The target was a KOW domain-containing protein from Bacteroidales, possibly a single domain of it: MATAKFKTNDRVTIVSNSLQPQYKGKVGKIKKVYASFSDNDAEEREFFYRVEVDNTVLKGIACDSDLQPA

The starting binder was a nanobody (VHH): QVQLVETGGGSVQAGDSLTLSCAASERLINLYAEGWYRQVPGKEREPVAALSVKKGKRNYADSVEGRFTISRDNAKNTMYLRMSSLKPEDTAVYYCAALARTPDGWFGLYWGQGTQVTVSS

Here is the predicted structure of the unmutated complex.
């Protein structure tokens, strides 16, 4: 069964953010994790993340490839 | 800015059919996925049906497989959930959701306000 790469309150480095490029390379904190179905097989579940930097919740939500462990 | 509006909810009897609609207030650019979720009071929202726009895949929760059909009308910018053979356990507030890459990057996650579906035995 697929599990989320990050959990709430994990610290992450923002690998990319074309919406707000000033945040590329910044360290943020996971505020919320969303799971969605991409197939009937739960192992193909995708996860998305709401991220906060310096008490500012960033616009949009990130996928796994937008983030890495801090 | 983008708003999703559900319509078509209501009260029906077991065995009936009902079609929910989810219209977006404006066209979602780079739509990635969209779907329906439902929530019974005291429980978390659970996925019901999803459509991967890029891959054209449709996914359904096991409890609704074979009874519900998700579809989309691109010209009307509207998603539908056709529900047939309804059961009392389908009673819930149904929410539509969309995941789209915004013009500014990352993904926007959009929710409708919910529509009540009540199925009496």
């Amino acid at each position: 069964m697929a599990t989320a790469k990050f959990k709430t309150n994990d610290r992450v480095t923002i690998v990319s953010n074309s919406l707000q490029p000033q945040y590329k390379g910044k360290v943020g904190k996971i505020k919320k994790v969303y799971a969605s179905f991409s197939d009937n097989d739960a192992e193909e579940r995708e996860f998305f993340y709401r991220v906060e930097v310096d008490n500012t919740v960033l616009k949009g939500i990130a996928c796994d490839s937008d983030l890495q462990p801090a | 800015q983008v708003q999703l509006v559900e319509t078509g909810g209501g009260s029906v009897q077991a065995g009936d059919s009902l079609t929910l609609s989810c219209a977006a207030s404006e066209r979602l650019i780079n739509l990635y996925a969209e779907g329906w979720y439902r929530q019974v009071p005291g429980k978390e929202r659970e996925p019901v049906a999803a459509l991967s726009v890029k891959k054209g895949k449709r996914n359904y929760a096991d409890s609704v497989e074979g009874r519900f059909t998700i579809s989309r009308d691109n010209a009307k910018n509207t998603m539908y959930l056709r529900m047939s053979s309804l059961k009392p356990e389908d009673t819930a507030v149904y929410y539509c959701a969309a995941l789209a890459r915004t013009p500014d990057g990352w993904f926007g996650l959009y929710w409708g306000q919910g529509t009540q579906v009540t199925v009496s035995s």

The site on the target included a polar loop (S16, N17, S18), a hydrophobic patch around F48 and I61, and a stretch running from the aromatic Y34 and F37 to the acidic D39, D41 and E46. Residues are numbered sequentially along each chain, not by an antibody scheme.

All structures and outcomes here are a model's predictions, plausible but untested by experiment. Each candidate was made from, and compared with, the best design so far, called the baseline.

## Candidate 1: L99K

L99 sat in the binder's CDR3 loop. The starting design could not be placed reliably on the target, so its contacts were unknown. L99K ranked worse and was dropped. The lysine version had no dependable placement either, leaving no contacts to explain the result.

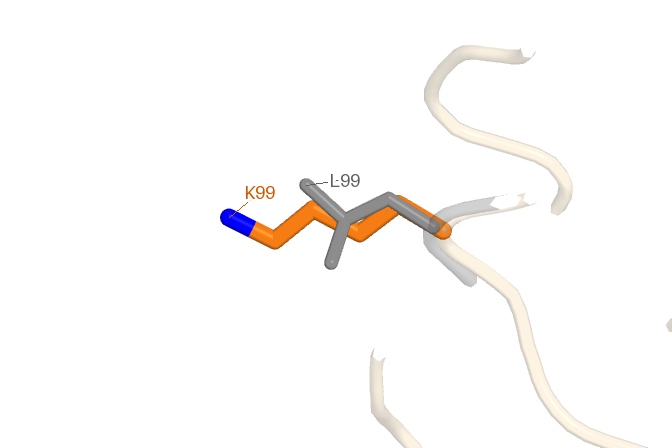
L99K is shown with the old binder laid onto the new pose, old side chain gray and new one orange; target residues, blue in close-ups, are too distant to appear. Each close-up shows one of several predicted models, with close polar atoms joined by dashes; some don't hold up in repeat predictions, and the text doesn't count them.

## Candidate 2: S52F

S52F put an aromatic ring in CDR2, in place of a serine with no assignable contacts. The replacement was predicted to strengthen binding and became the baseline. The binder now had a defined pose, with F52 resting against target F37, S38 and D39. The ring probably gave target F37 a hydrophobic partner that serine could not supply.

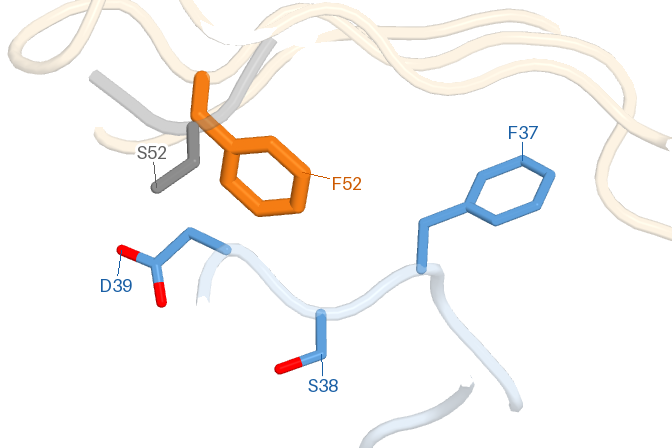
S52F is shown beside target F37, S38 and D39.

## Candidate 3: L99I+G108N

In CDR3, L99 lay against target F48 and I61, while G108 had no lasting contact. L99I+G108N was computed to be favorable, and both replacements were kept. I99 touched only target F48, and N108 grazed G60. Elsewhere, binder Y32 gained packing and a hydrogen bond with target E46, and binder F107 met target I61. The benefit may therefore have come from better seating of other residues.

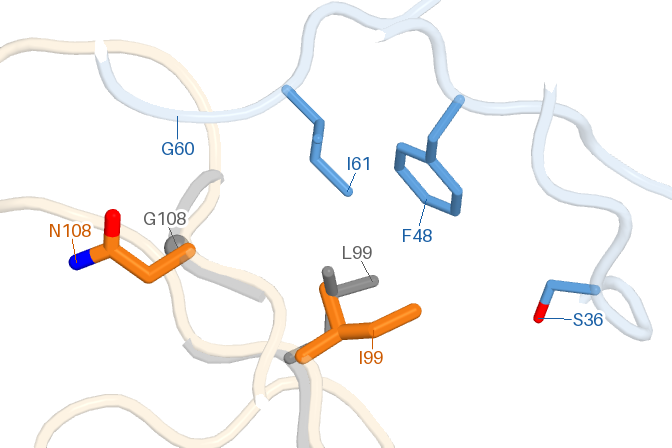
L99I+G108N is shown with target S36, F48, G60 and I61.

## Candidate 4: F52R+I99W

This pair changed binder F52, which covered target F37, S38 and D39, and binder I99, beside target F48. It ranked far worse. R52 formed salt bridges with target D39 and E46, and W99 reached F48 and I61, but binder K55 and K57 lost hydrogen bonds to the target backbone. Charge pairing may have been a poor trade for the ring against F37, or tryptophan may have been too bulky.

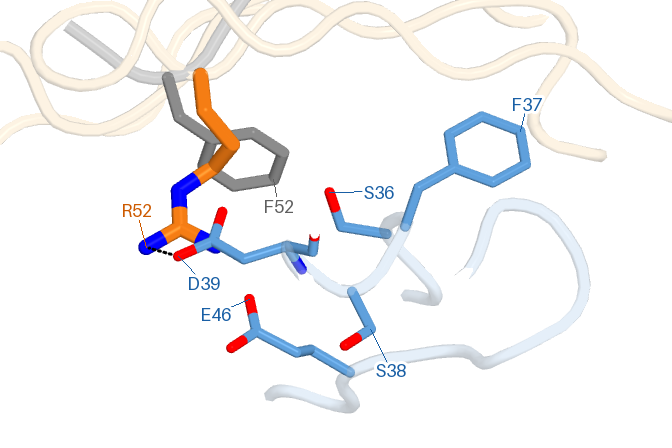
F52R is shown among target S36, F37, S38, D39 and E46.

## Candidate 5: Y32W+F107H

Y32, in CDR1, touched target D39 and hydrogen-bonded to E46. F107, in CDR3, nestled against target F48, I61 and C63, with a backbone hydrogen bond to I61. Replacing both was predicted to weaken binding. W32 added contact with target F48 but lost the bond to E46, while H107 no longer reached C63. Either the missing tyrosine hydroxyl or a more polar ring on the hydrophobic patch could account for the decline.

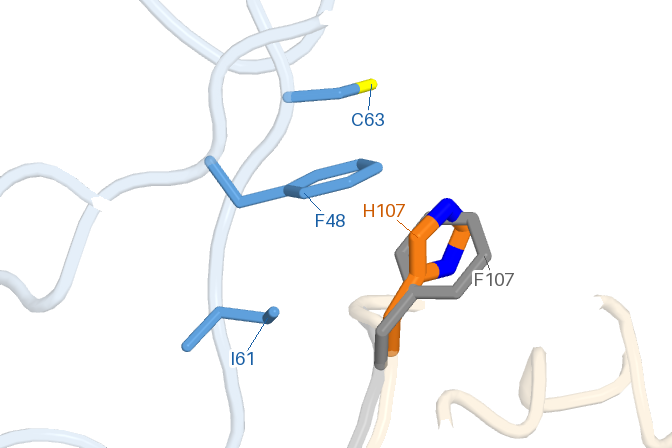
F107H is shown with target F48, I61 and C63.

## Candidate 6: P103G+G105S

Within CDR3, P103 made no persistent contact and G105 only brushed target S18. P103G+G105S ranked better and was carried forward. S105 hydrogen-bonded to target S16 and S18 and to the backbone of N17 and S18, while the backbone of binder W106 gained a bond to target D66. A small hydroxyl side chain seemed well suited to this polar loop. G103 only skimmed target S18, though removing proline may have helped CDR3 settle.

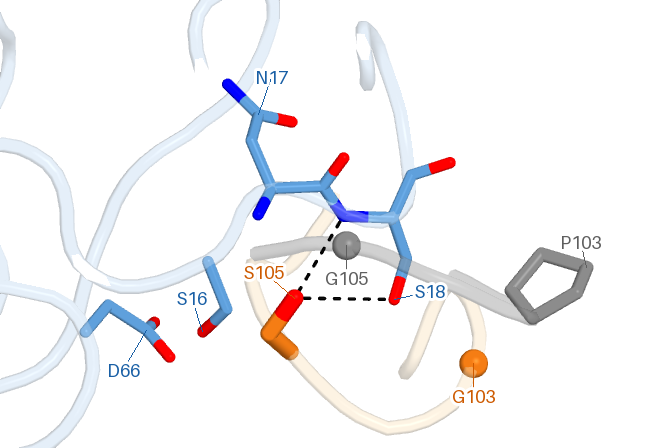
P103G+G105S is shown with target S16, N17, S18 and D66, the old binder laid onto the new pose.

## Candidate 7: G103E+S105Q

The same binder positions changed again: G103, at the fringe of target S18, and S105, bonded into the S16 to S18 loop. The result was computed to be strongly unfavorable. E103 remained peripheral. Q105 kept bonds to target S18 but lost those to S16 and N17, and binder W106 slipped off target I14. Glutamine was probably too long to reproduce serine's geometry.

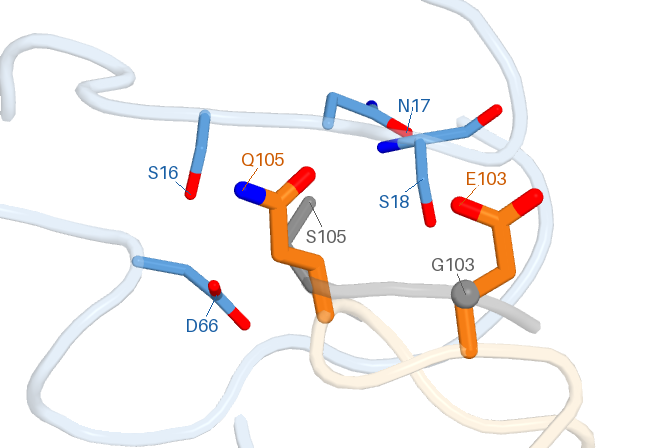
G103E+S105Q is shown near target S16, N17, S18 and D66.

## Candidate 8: K55S+N59F

In CDR2, K55 leaned on target D39 and N59 on target F37. Together, K55S+N59F was predicted to strengthen binding, making it the new baseline. S55 hydrogen-bonded to target D39, and F59 spread across F37, S38 and D39. Binder Y32 also reached target F48, although binder K57 lost its bond to the S38 backbone. The new hydrogen bond and the broader aromatic cover could both have contributed.

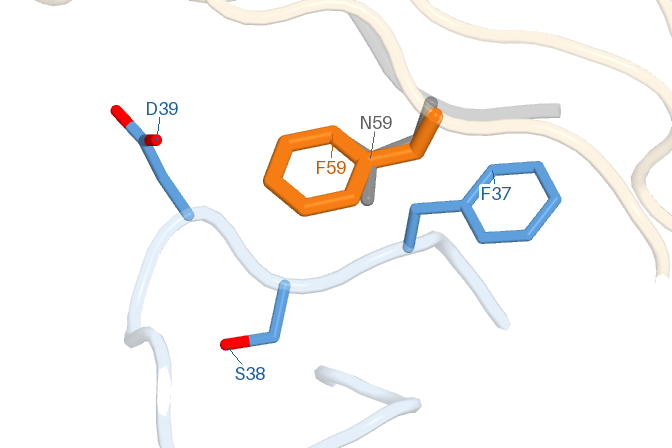
N59F is shown beside target F37, S38 and D39.

## Candidate 9: F59V+F107A

These replacements shrank binder F59, over target F37 to D39, and binder F107, against target F48, I61 and C63. Predicted binding weakened sharply. V59 had no stable contact, and A107 retained only target F48 and the backbone bond to I61. Binder Y32 and Y37 lost hydrogen bonds too. Stripping hydrophobic surface from separate patches was the likely cost, though each one's share was unclear.

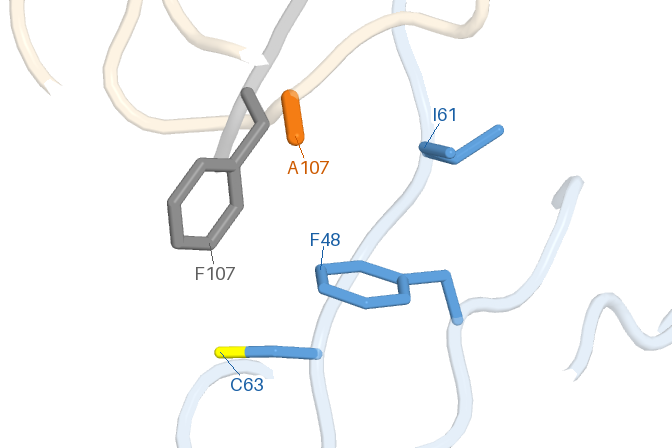
F107A is shown with target F48, I61 and C63.

## Candidate 10: S105Y+W106H

Binder S105 bonded to the target's polar loop. Its neighbor W106 lay among target I14, N17, V51, L58, G60, I61, A62 and D66, and hydrogen-bonded to the S16 backbone. The candidate ranked far worse. Y105 touched target S16 without serine's hydrogen bonds, and H106 lost I14, V51, L58 and G60. Tyrosine was plausibly too large for its spot, and histidine too small and polar to replace tryptophan.

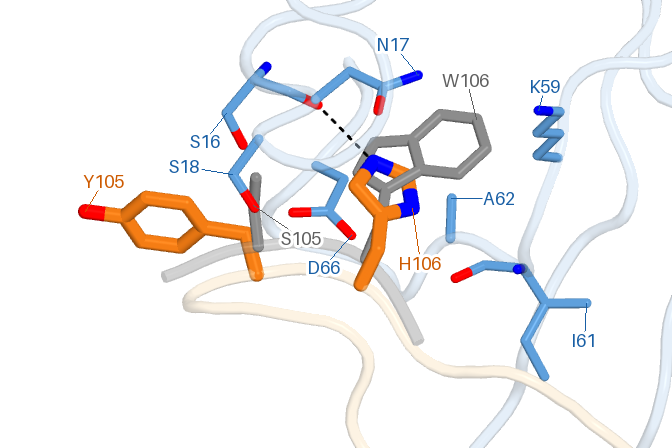
S105Y+W106H is shown with target S16, N17, S18, K59, I61, A62 and D66.

## Candidate 11: D104R+F107N

In CDR3, D104 made only glancing contact with target S18, whereas F107 occupied the hydrophobic patch. D104R+F107N was computed to be highly unfavorable. R104 gained a backbone hydrogen bond to target S18. N107 kept its backbone bond to target I61 but lost the packing against F48, I61 and C63, suggesting that backbone pairing needed a nonpolar side chain alongside it.

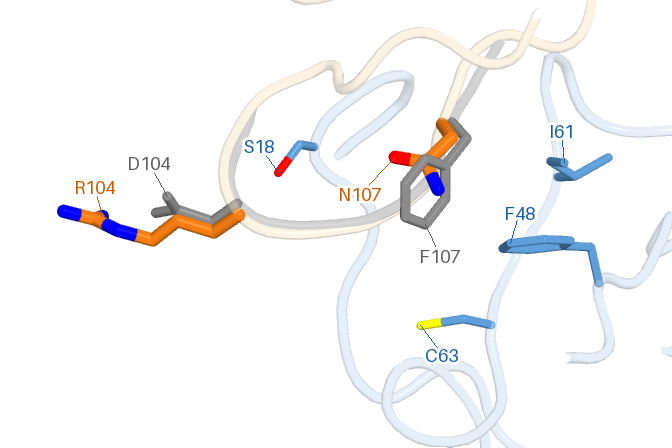
D104R+F107N is shown with target S18, F48, I61 and C63.

## Candidate 12: S105G

S105G restored the binder's original glycine, removing the side chain that bonded to the backbone of target N17 and S18. It ranked worse. G105 merely grazed target S18 and D66, and binder Y32 and W106 lost touch with target F48 and I14, respectively. This lone replacement showed that serine itself mattered to the prediction, most likely through its hydroxyl.

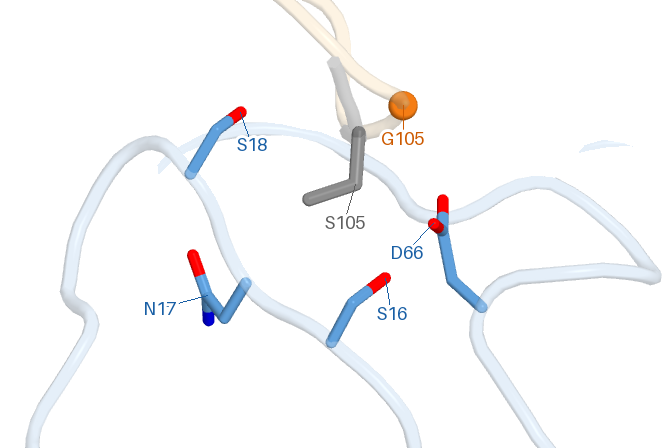
S105G is shown near target S16, N17, S18 and D66.

## Candidate 13: F59R+T102L

Binder F59 covered target F37 to D39, while T102, in CDR3, hydrogen-bonded to target S18 and touched L19. With F59R+T102L, predicted binding was essentially unchanged, and the baseline stayed. R59 still met target F37 and bonded to the backbone of S38 and E43. L102 lay against target L19 and K59, and binder K57 gained a salt bridge to target D39. The new contacts may have roughly repaid those lost.

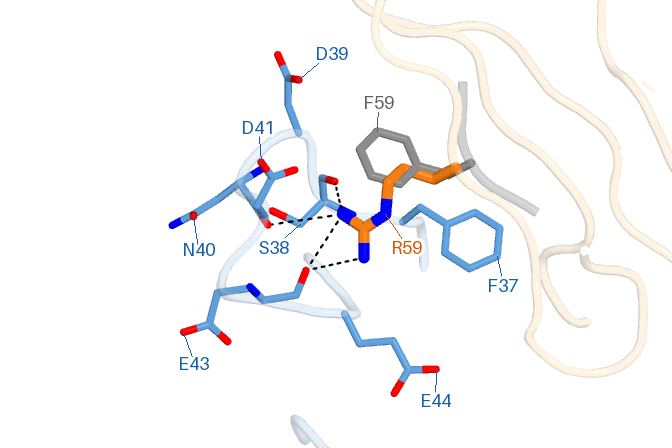
F59R is shown with target F37, S38, D39, N40, D41, E43 and E44.

## Candidate 14: S105A+N108T

Binder S105 held the backbone of target N17 and S18, while N108 lightly touched target L19 and G60. This pair was predicted to weaken binding greatly. A105 kept only its own backbone bond to target S18, T108 had no consistent contact, and binder T102 lost its bond to S18. Alanine is serine without the hydroxyl, which again pointed to that group, although N108T may have added to the loss.

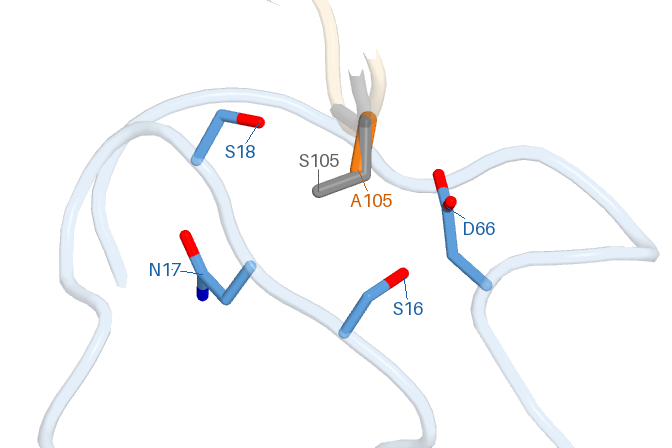
S105A is shown beside target S16, N17, S18 and D66.

## Candidate 15: F59Y+F107L

Binder F59, next to target F37 to D39, gained a hydroxyl, and binder F107, on the hydrophobic patch, became leucine. The combination was computed to be unfavorable. Y59 added hydrogen bonds to target D39, and L107 kept all of phenylalanine's partners, so the local contacts explained little. The cost may have lain elsewhere: binder K57 lost its salt bridge to target D41, and binder Y32 left target F48.

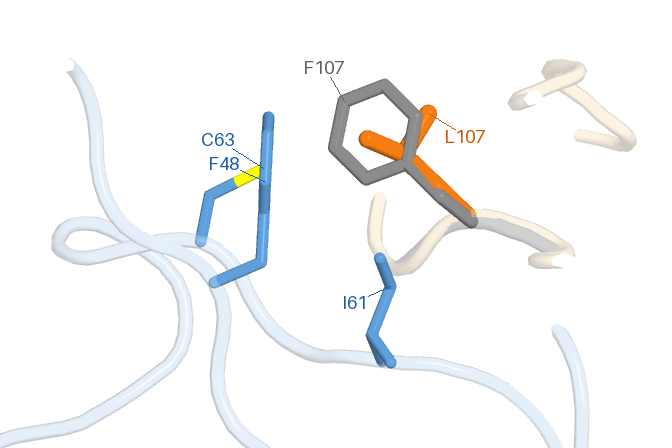
F107L is shown with target F48, I61 and C63.

## Candidate 16: F52R+F107Y

Here the binder's F52, against target F37 to D39, changed along with F107, against target F48, I61 and C63. The candidate ranked far worse. Y107 preserved the same contacts. R52 formed a salt bridge with target E46 and bonded to the F37 backbone, but no longer packed against that residue. As in candidate 4, losing this packing was a plausible cause, though F52R was not isolated in either.

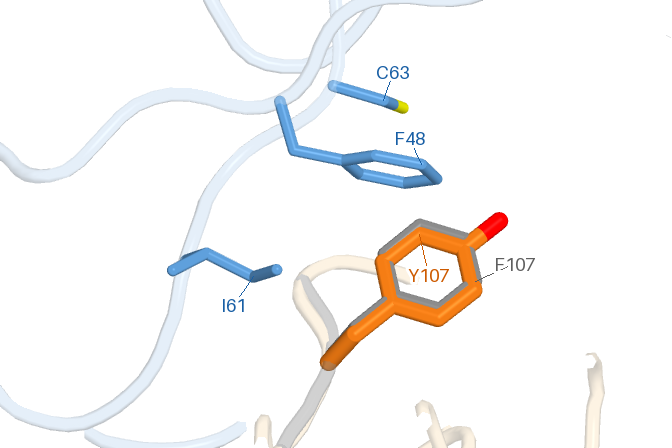
F107Y is shown beside target F48, I61 and C63.

## Candidate 17: Y32W+S105L

Binder Y32 hydrogen-bonded to target E46 and touched F48, while S105 engaged the target's polar loop. Y32W+S105L was computed to be very unfavorable. W32 kept its neighbors but not the hydrogen bond. L105 made only faint contacts, and binder T102 came away from target S18 and L19. Leucine, bulkier and lacking a hydroxyl, probably unsettled this part of CDR3.

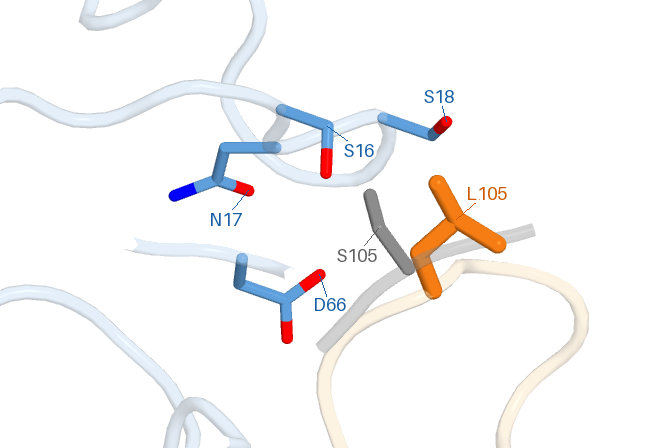
S105L is shown with target S16, N17, S18 and D66.

## Candidate 18: D104L+L109A

In CDR3, D104 skimmed target S18 and L109 spanned target Y34 and I61. Replacing both was predicted to weaken binding substantially. L104 stayed marginal, while A109 kept target I61 but fell short of Y34. Losing that hydrophobic bridge was the most visible explanation, although binder K57 and T102 also lost polar contacts and D104L could have contributed.

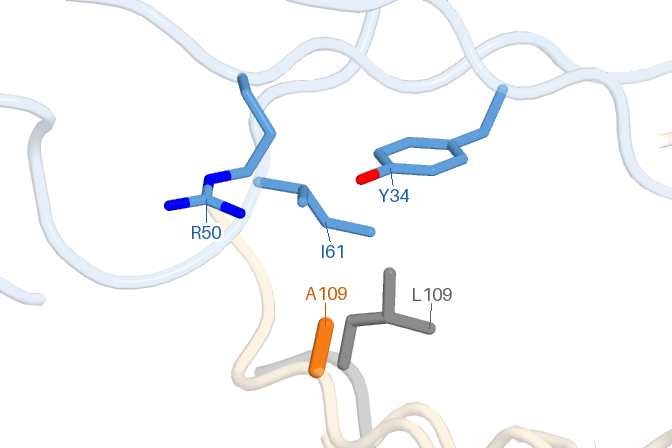
L109A is shown near target Y34, R50 and I61.

## Candidate 19: F59Y+G103E

Binder F59 rested on target F37 to D39, and G103 sat at the edge of target S18. F59Y+G103E ranked worse. Y59 again hydrogen-bonded to target D39, while E103 found no steady partner. Binder T102 lost its bond to target S18, and S105 its packing against S16, so a disturbed CDR3 may have outweighed any gain from tyrosine.

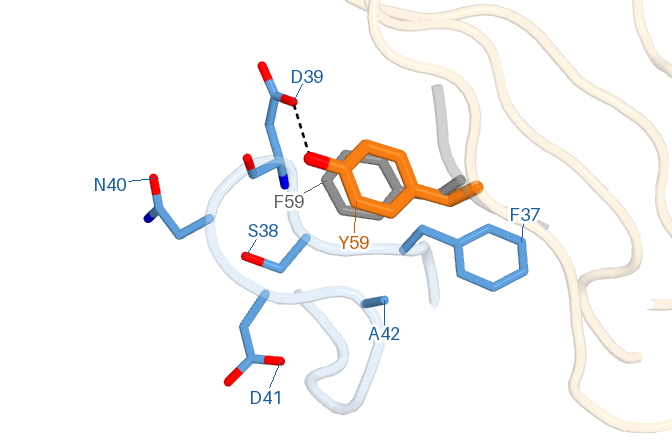
F59Y is shown with target F37, S38, D39, N40, D41 and A42.

## The resulting design and what the target wanted

Candidate 8 was the best overall, carrying S52F+K55S+N59F+L99I+P103G+G105S+G108N. It ranked far better than the start, and its interface was predicted with confidence.

Its sequence was: QVQLVETGGGSVQAGDSLTLSCAASERLINLYAEGWYRQVPGKEREPVAALFVKSGKRFYADSVEGRFTISRDNAKNTMYLRMSSLKPEDTAVYYCAAIARTGDSWFNLYWGQGTQVTVSS

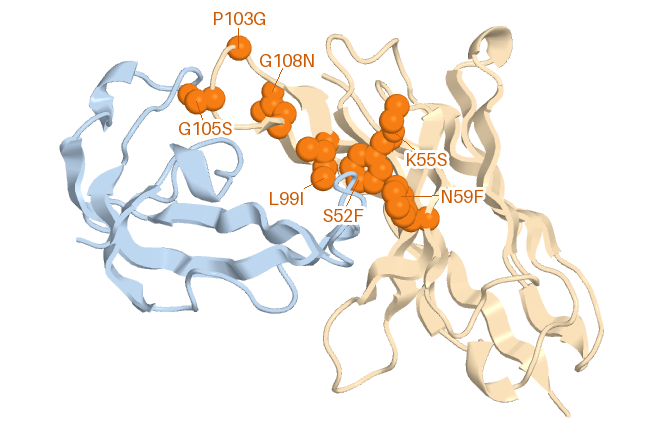
The whole final complex is shown with the target pale blue, the binder pale orange and side chains that differ from the start as orange spheres.

Around target F37, the predictions favored aromatic cover from CDR2. Phenylalanine at binder position 52 had the clearest support, since it helped on its own. Phenylalanine also suited position 59, although arginine was tolerated there alongside T102L. The nearby acids took polar partners: binder S55 with target D39, K57 with D41, and Y32 with E46.

In CDR3, the predictions favored serine at 105, small enough to approach the target's polar loop and able to bond to its backbone. Next to it they favored large hydrophobic side chains: binder W106 reaching target I14, V51 and L58, F107 on target F48, I61 and C63, and L109 between target Y34 and I61. The binder's framework added support, with P47 against target F37, W111 against target Y34, and E44 paired with target K32.

The changes to avoid were glycine, alanine or anything bulky at binder position 105, arginine at 52, tryptophan at 32, smaller residues at 106 or 109, and every tested substitute for F107. Most came in pairs, so individual blame remained uncertain. Across these predictions, an added salt bridge or hydrogen bond was no guarantee of improvement when existing packing was lost along the way.